The target was acylphosphatase from a Thermoanaerobaculia bacterium.

Target sequence: MKTMSYRVTGRVQGVGFRAYVVRLARECGVVGWVRNDPDGTLAAEATGTDAALLSFAAGLRMGPPGAWVETLDAFVLNEVARSPRTDFAVED

Starting nanobody, numbered sequentially along the chain: EVQLVESGGGLVQAGESLRLSCAASGSTSGIAFMGWYRQPPGKQREGVAAISNKGTPHYAESVKGRFAISKANAKNTVYLQMNSLRPEDTAVYYCKVVEGLYDYWGQGTQVTVSS

Predicted complex (target, then binder):
């Protein structure tokens, strides 16, 4: 298991993206959080298996129908991770 | 690498139906999401519908109840059934697939709905 950090740019706030990411995370089987940042981007962290994290990243790159994803930046926070989280939630 | 072939666009009257298809070929084993976007005349490209590997559909509010997205996993093909078409659905429709960290776009197919 590992923990990934993500930053999503584009038309990604005010379009239902955070709720979409919560549903996506449950579908993929990852735990973590998502939030809107003041610079207009969306940030997320997710912990899961390599396969689950690839599916999660693909869902972020697709985005919900009201959004337009310009870029997705992804990087590893921890190569071998144990998350204390049991859910995926919006954080402010 | 993934290549996309779109089909099914055309000119129809309001209230009629069209079915779009988009077939993905090449290195398709990693495709995790497939979907449709549209660009109305003079407007920005917007999402219409998307479907995950698990078959979970997502729709723009403006098309819920009229459009249905589906996929044929064995063919790596996504379909958009468009019912009860309206003039405001007039747009170039684009297929998008996501494979790993890469996205791929079709060249677009024109849908024109006359009143």
């Amino acid at each position: 298991m590992k923990t990934m950090s993500y930053r999503v740019t584009g038309r990604v706030q005010g379009v239902g993206f955070r709720a979409y990411v919560v549903r996506l995370a449950r579908e993929c089987g990852v735990v973590g959080w998502v939030r809107n940042d003041p610079d207009g981007t969306l940030a997320a962290e997710a912990t899961g298996t390599d396969a689950a994290l690839l599916s999660f990243a693909a869902g972020l790159r697709m985005g919900p129908p009201g959004a337009w994803v310009e870029t997705l930046d992804a990087f590893v926070l921890n190569e071998v991770a144990r998350s204390p989280r049991t859910d995926f939630a919006v954080e402010d | 690498e993934v290549q996309l072939v779109e089909s099914g666009g055309g000119l129809v009257q309001a209230g009629e139906s069209l079915r779009l298809s988009c077939a993905a070929s090449g290195s398709t084993s990693g495709i995790a999401f497939m979907g449709w976007y549209r660009q109305p005349p003079g407007k920005q490209r917007e999402g219409v519908a998307a479907i995950s590997n698990k078959g979970t559909p997502h729709y723009a509010e403006s098309v819920k109840g009229r459009f249905a997205i589906s996929k044929a996993n064995a063919k790596n093909t996504v379909y958009l059934q468009m019912n009860s078409l309206r003039p405001e659905d007039t747009a170039v429709y684009y297929c998008k697939v996501v494979e790993g960290l890469y996205d791929y776009w079709g060249q677009g197919t024109q849908v024109t709905v006359s009143s």

All structures and binding effects described here were predicted computationally, not measured.

## Mutant 1

Editing the binder's Asn53 to Ile in CDR2 and Gly100 to Glu in CDR3 left predicted binding essentially unchanged. Neither residue at 53 held a steady contact. Whereas Gly100 had only grazed target Ala58, the glutamate packed against target Leu54 and made a backbone hydrogen bond to target Arg61. A lost backbone bond between binder Gly47 and target Pro65 may have offset this. The starting design remained the baseline.

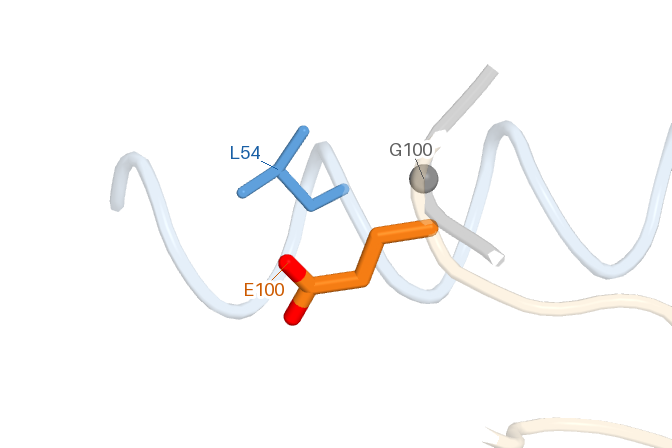
Gly100 to Glu near target Leu54, with the old side chain in gray, the new one in orange and the target in blue. In every panel, a dashed line is a polar contact in that particular model; the text counts only contacts that most of the models share.

## Mutant 2

With Gly35 to Lys in CDR1 and Leu101 to Phe in CDR3, computed binding went down. Gly35 had lightly touched target Met62, and Leu101 target Ala57, Arg61 and Leu72. The mutant could not be placed reliably, so its contacts were unknown, but a long, charged lysine may not fit where glycine sat. Neither edit was kept.

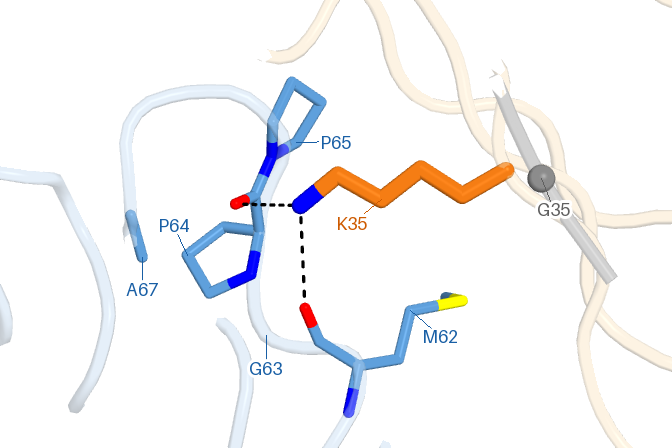
Gly35 to Lys beside target Met62, Pro64 and Pro65.

## Mutant 3

Phe33 to Lys in CDR1, Ala50 to Lys in CDR2 and Tyr102 to His in CDR3 together reduced predicted binding. No dependable complex emerged. Phe33 had covered target Leu24, Ala58, Gly59 and Met62, and Ala50 had rested on that methionine, while Tyr102 had no steady partner. Burying two charges against this nonpolar patch was probably costly. The baseline stood.

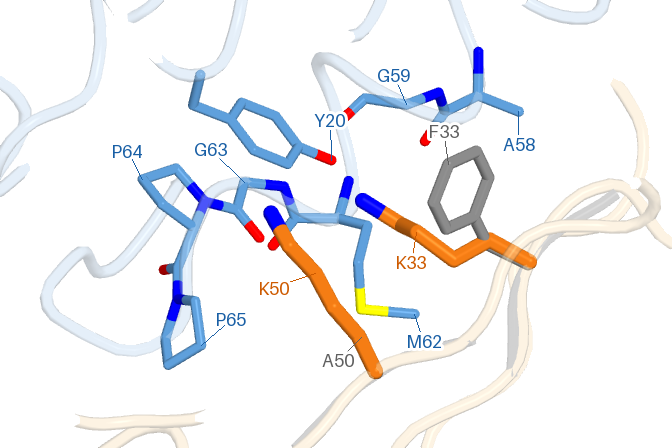
Phe33 to Lys and Ala50 to Lys, laid onto the earlier design's pose, near target Tyr20, Ala58 and Met62.

## Mutant 4

His58 to Phe in CDR2 with Val98 to Pro in CDR3 improved predicted binding. His58 had packed against target Tyr20 and Pro65, and the phenylalanine lay against target Tyr20 and Arg23. Pro98 preserved valine's contacts with target Ala58, Arg61 and Met62, and binder Ala32 newly reached target Ser55. A less polar ring beside the tyrosine and a stiffer CDR3 could each have helped. This mutant became the baseline.

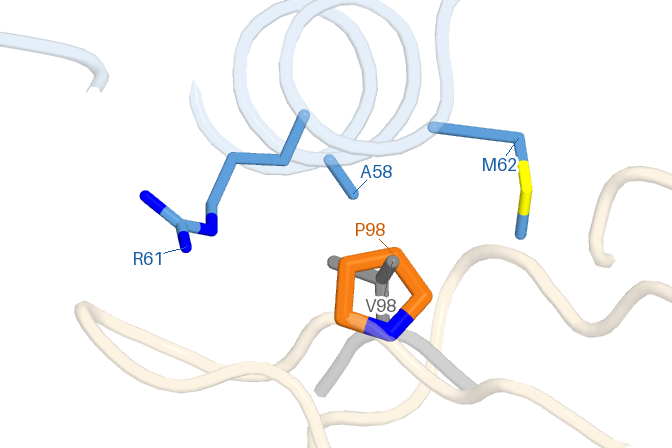
Val98 to Pro against target Ala58, Arg61 and Met62.

## Mutant 5

Predicted affinity was higher again with Ala32 to Lys in CDR1 plus Pro98 to Ala and Asp103 to Glu in CDR3. Lys32 extended alanine's contact with target Ser55 to target Ala58. The longer Glu103 kept the salt bridge to target Arg61 and also packed against it. Ala98 gave up target Met62, but binder Gly100 gained a backbone-to-backbone hydrogen bond with target Ala58, and binder Leu101 reached target Ala74. A small residue at 98 may have let the loop settle closer. All three edits entered the baseline.

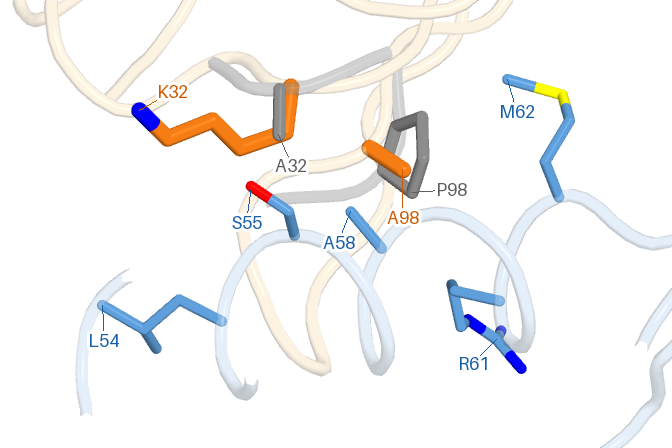
Pro98 to Ala and Ala32 to Lys near target Ser55, Ala58 and Arg61.

## Mutant 6

Combining Lys32 to Leu, Phe58 to His and Ala98 to Val sharply reduced predicted binding. Leu32 exchanged target Ser55 for Leu54, His58 lost target Arg23, and Val98 exchanged target Arg61 for Met62. The binder also lost the Gly100 backbone bond and Leu101's packing on the target strand at Leu72 and Ala74, suggesting a displaced CDR3. The edits were discarded.

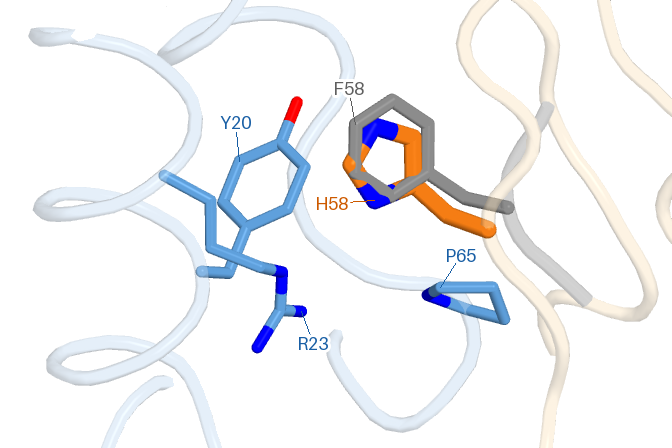
Phe58 to His near target Tyr20, Arg23 and Pro65.

## Mutant 7

Thr56 to Val in CDR2 with Ala98 to Pro was predicted to be very harmful. Valine resembles threonine in shape but lacks its hydroxyl, so a hydrogen bond to target Glu27 became simple packing. Pro98 regained target Met62, yet the binder's Gly100 bond and Leu101's contact with target Ala74 disappeared. Either edit could have been responsible, and neither was kept.

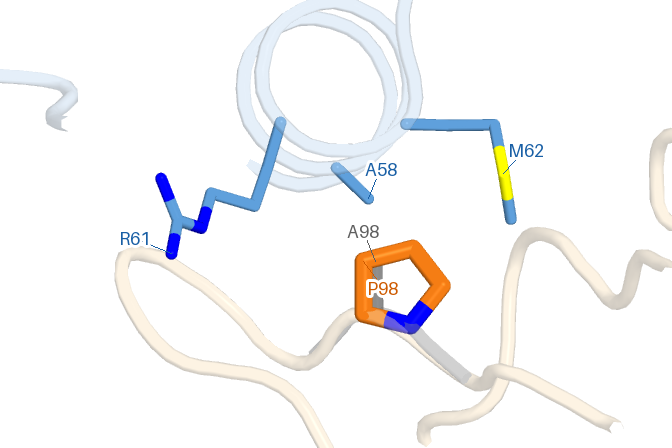
Ala98 to Pro beside target Ala58, Arg61 and Met62.

## Mutant 8

Phe58 to Thr with Tyr102 to Arg was predicted to be roughly harmless. The small threonine held target Pro65 but no longer reached target Tyr20 or Arg23, and position 102 only brushed target Arg61 before and after. The contacts did not explain why losing the ring was tolerated. The baseline was retained.

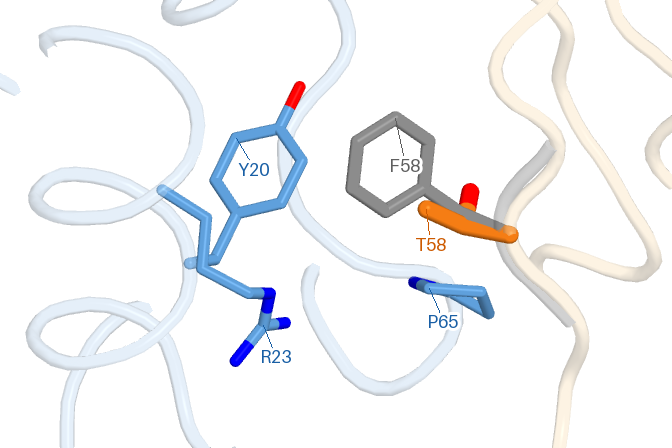
Phe58 to Thr near target Tyr20, Arg23 and Pro65.

## Mutant 9

Computed binding went down with Phe58 to Leu and the CDR3 edit Val97 to Met. Leucine kept target Tyr20 and Pro65 but lost Arg23, and Met97 lost valine's faint contact with target Met62. Since Thr58 had shed more contacts without a net penalty, the cause may have been leucine's shape or the methionine. Both edits were dropped.

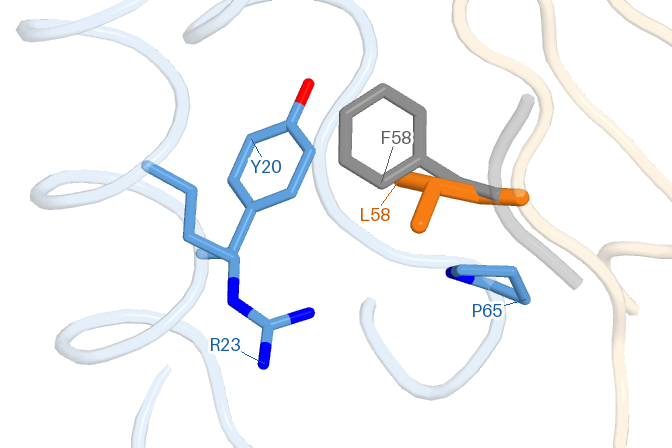
Phe58 to Leu beside target Tyr20, Arg23 and Pro65.

## Mutant 10

Tyr59 to Trp in CDR2 with Leu101 to Met left predicted binding about the same. Both rings at 59 merely skimmed target Pro65. Methionine kept leucine's packing on target Leu72 and Ala74 and added Asp73, suggesting that this strand accepted either aliphatic side chain. The baseline did not change.

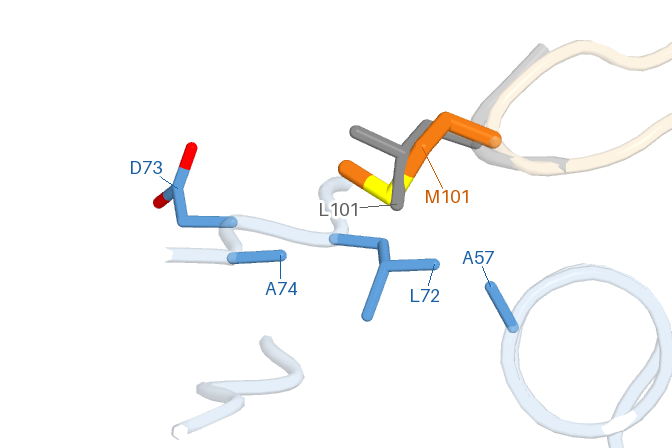
Leu101 to Met along target Leu72, Asp73 and Ala74.

## Mutant 11

Predicted affinity was much lower with Phe33 to Gly, Gly100 to Ser and Leu101 to Phe. Removing the ring at 33 left only a faint touch on target Met62, uncovering target Leu24, Ala58 and Gly59. Ser100 lacked glycine's backbone bond to target Ala58. Phe101 kept the strand contacts and added target Ala57, so the first two edits were the likelier causes. None was carried forward.

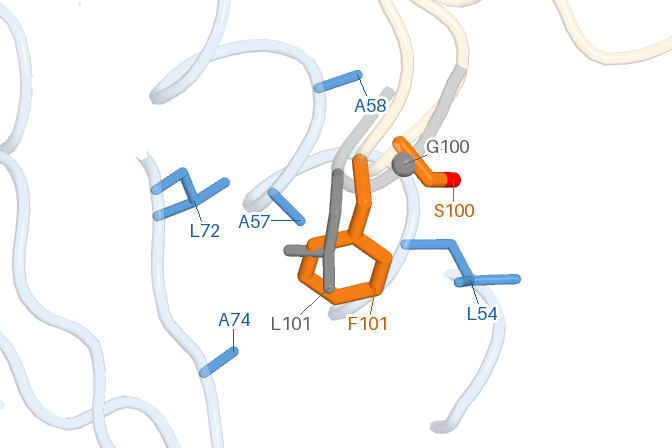
Leu101 to Phe and Gly100 to Ser near target Ala57, Ala58, Leu72 and Ala74.

## Mutant 12

Tyr59 to Ser with Gly100 to Ala greatly reduced predicted binding. Position 59 stayed marginal, although binder Gly47 and Phe58 lost their contacts with target Pro65. Ala100 brushed the target helix without bonding to its Ala58, so even a methyl group may have obstructed the close approach. Glu100 had been tolerated in the starting design, which had no such bond to lose. The baseline was kept.

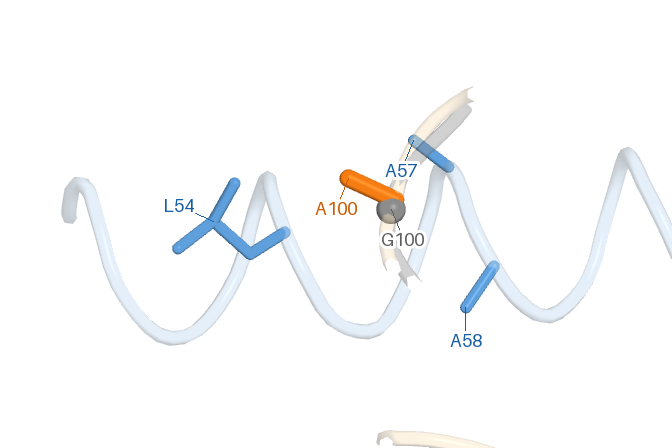
Gly100 to Ala near target Leu54, Ala57 and Ala58.

## Mutant 13

Lys32 to Leu with Phe58 to His sent computed binding far down. Leu32 again traded target Ser55 for Leu54, and His58 retained only target Tyr20. Binder Tyr37 and Ala50 also stopped packing on target Met62. This pair was mutant 6 without Val98, so the valine was not required for a large predicted loss. The pair was rejected.

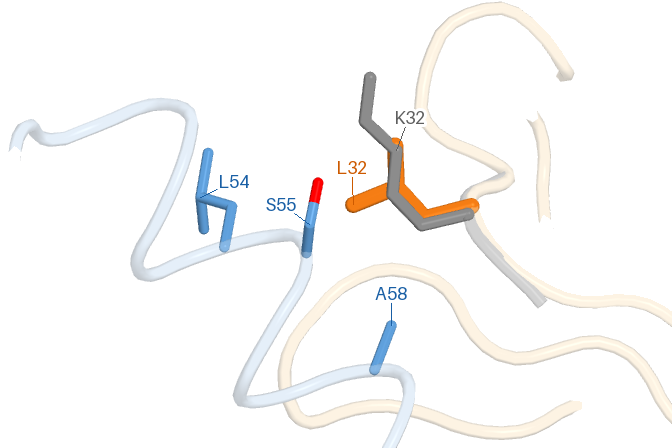
Lys32 to Leu beside target Leu54, Ser55 and Ala58.

## Mutant 14

Phe33 to Leu, with Ser52 to Phe and Thr56 to Leu in CDR2, was predicted to be highly harmful. Leu33 held target Ala58 and Met62 but lost Leu24 and Gly59. Phe52 packed against target Leu24 and Glu27, while Leu56 made only glancing contacts. Both hydroxyl bonds to that glutamate vanished, as did binder Lys54's bond to its backbone, probably leaving the acid short of polar partners. The baseline stood.

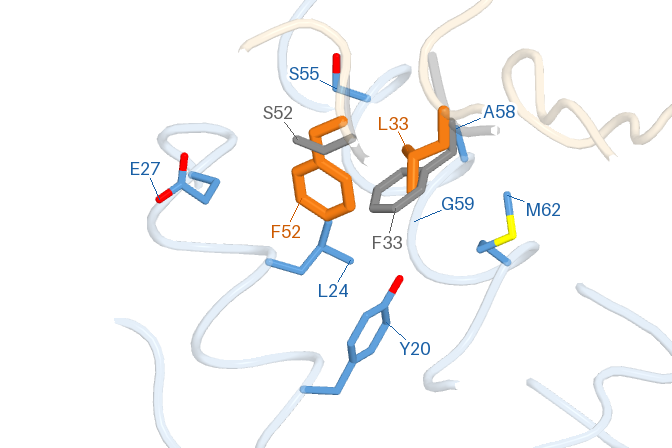
Phe33 to Leu and Ser52 to Phe near target Leu24, Glu27, Ala58 and Met62.

## Mutant 15

Predicted affinity was lower with Asn53 to Ser, Phe58 to His and Ala98 to Val. Position 53 still lacked a steady partner, and His58 lost target Arg23. Val98 added target Met62, but the binder's Gly100 bond broke, as it had whenever Ala98 was replaced. The loss was milder than in mutant 6, hinting that Leu32 had contributed there. No edit was retained.

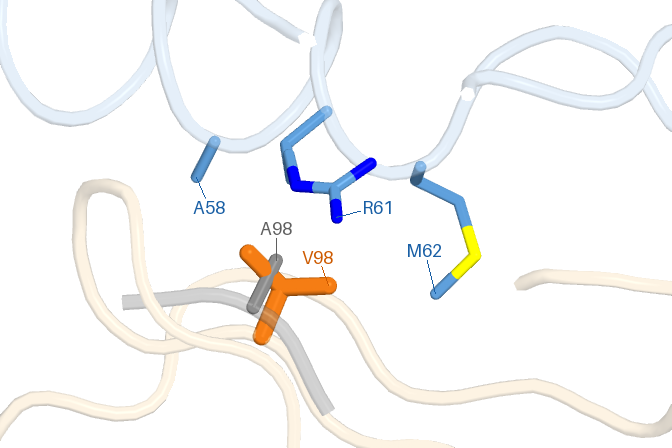
Ala98 to Val against target Ala58, Arg61 and Met62.

## Mutant 16

Phe58 to Tyr, Gly100 to Glu and Tyr102 to Phe together reduced predicted binding steeply. Tyr58 gained a hydrogen bond to target Glu27 but lost target Arg23 and Pro65, while position 102 remained peripheral. Glu100 packed on target Leu54 and Ala57, with a backbone bond to target Arg61 replacing the one to Ala58. Binder Leu101 lost its packing on the strand, so the new bonds apparently did not compensate for a shifted loop. The edits were set aside.

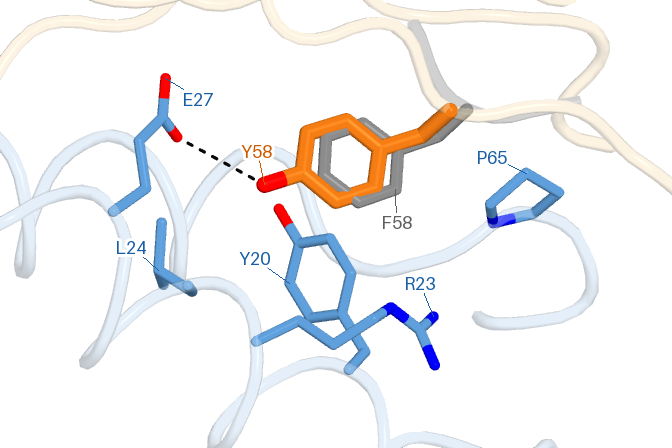
Phe58 to Tyr near target Tyr20, Arg23, Glu27 and Pro65.

## Mutant 17

Computed binding went up with Ser52 to Ile and Pro57 to Thr, both in CDR2. Isoleucine replaced serine's hydrogen bond to target Glu27 with packing on target Tyr20, Leu24 and Glu27. Thr57 lost proline's slight touch on target Arg23. Binder Asn53 and Lys54 gained hydrogen bonds involving backbone atoms with the glutamate, and Thr56 kept its bond, unlike in mutant 14. Binder Lys32 lost its packing, and Phe33 shifted from target Met62 toward Ser55. Nonpolar burial at 52 plausibly helped, though removing proline may also have relaxed the loop. Both edits were kept.

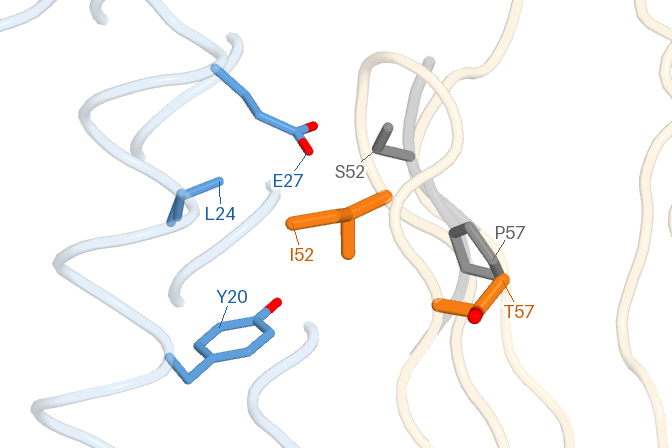
Ser52 to Ile and Pro57 to Thr near target Tyr20, Leu24 and Glu27.

## Final design

Mutant 17 was the best design overall, with a confidently modelled interface and far higher predicted affinity than the start. It carried Ala32 to Lys, Ser52 to Ile, Pro57 to Thr, His58 to Phe, Val98 to Ala and Asp103 to Glu.

Final sequence: EVQLVESGGGLVQAGESLRLSCAASGSTSGIKFMGWYRQPPGKQREGVAAIINKGTTFYAESVKGRFAISKANAKNTVYLQMNSLRPEDTAVYYCKVAEGLYEYWGQGTQVTVSS

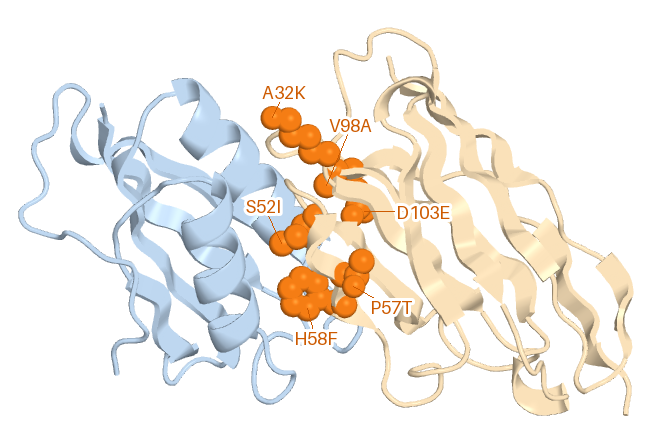
The final complex, with the target in pale blue, the binder in pale orange and side chains that differ from the start as orange spheres.

## What the predictions favored

Every mutant combined edits, so individual preferences were inferred. The predictions favored nonpolar cover across two target helices, with binder Phe33 on Leu24, Ala58 and Gly59, binder Ile52 on Tyr20 and Leu24, and binder Ala50 on Met62. Phenylalanine suited binder position 58, although threonine was tolerated in one mutant. Target Glu27 was best met by a hydroxyl at binder position 56, supported by Asn53 and Lys54.

In CDR3, the favored arrangement was a small Ala98, Gly100 bonded to the target backbone, leucine or methionine at 101 against target Leu72, and an acid at 103 paired with target Arg61. Binder Lys96 bonded to that arginine's backbone, while the framework's Tyr37, Arg45 and Trp105 packed on target Trp68.

The predictions argued against lysine at binder positions 33, 35 or 50, shrinking Phe33, leucine at 32, histidine at 58, and a nonpolar residue at 56. They also disfavored enlarging Ala98 or Gly100 once the backbone bond to target Ala58 had formed.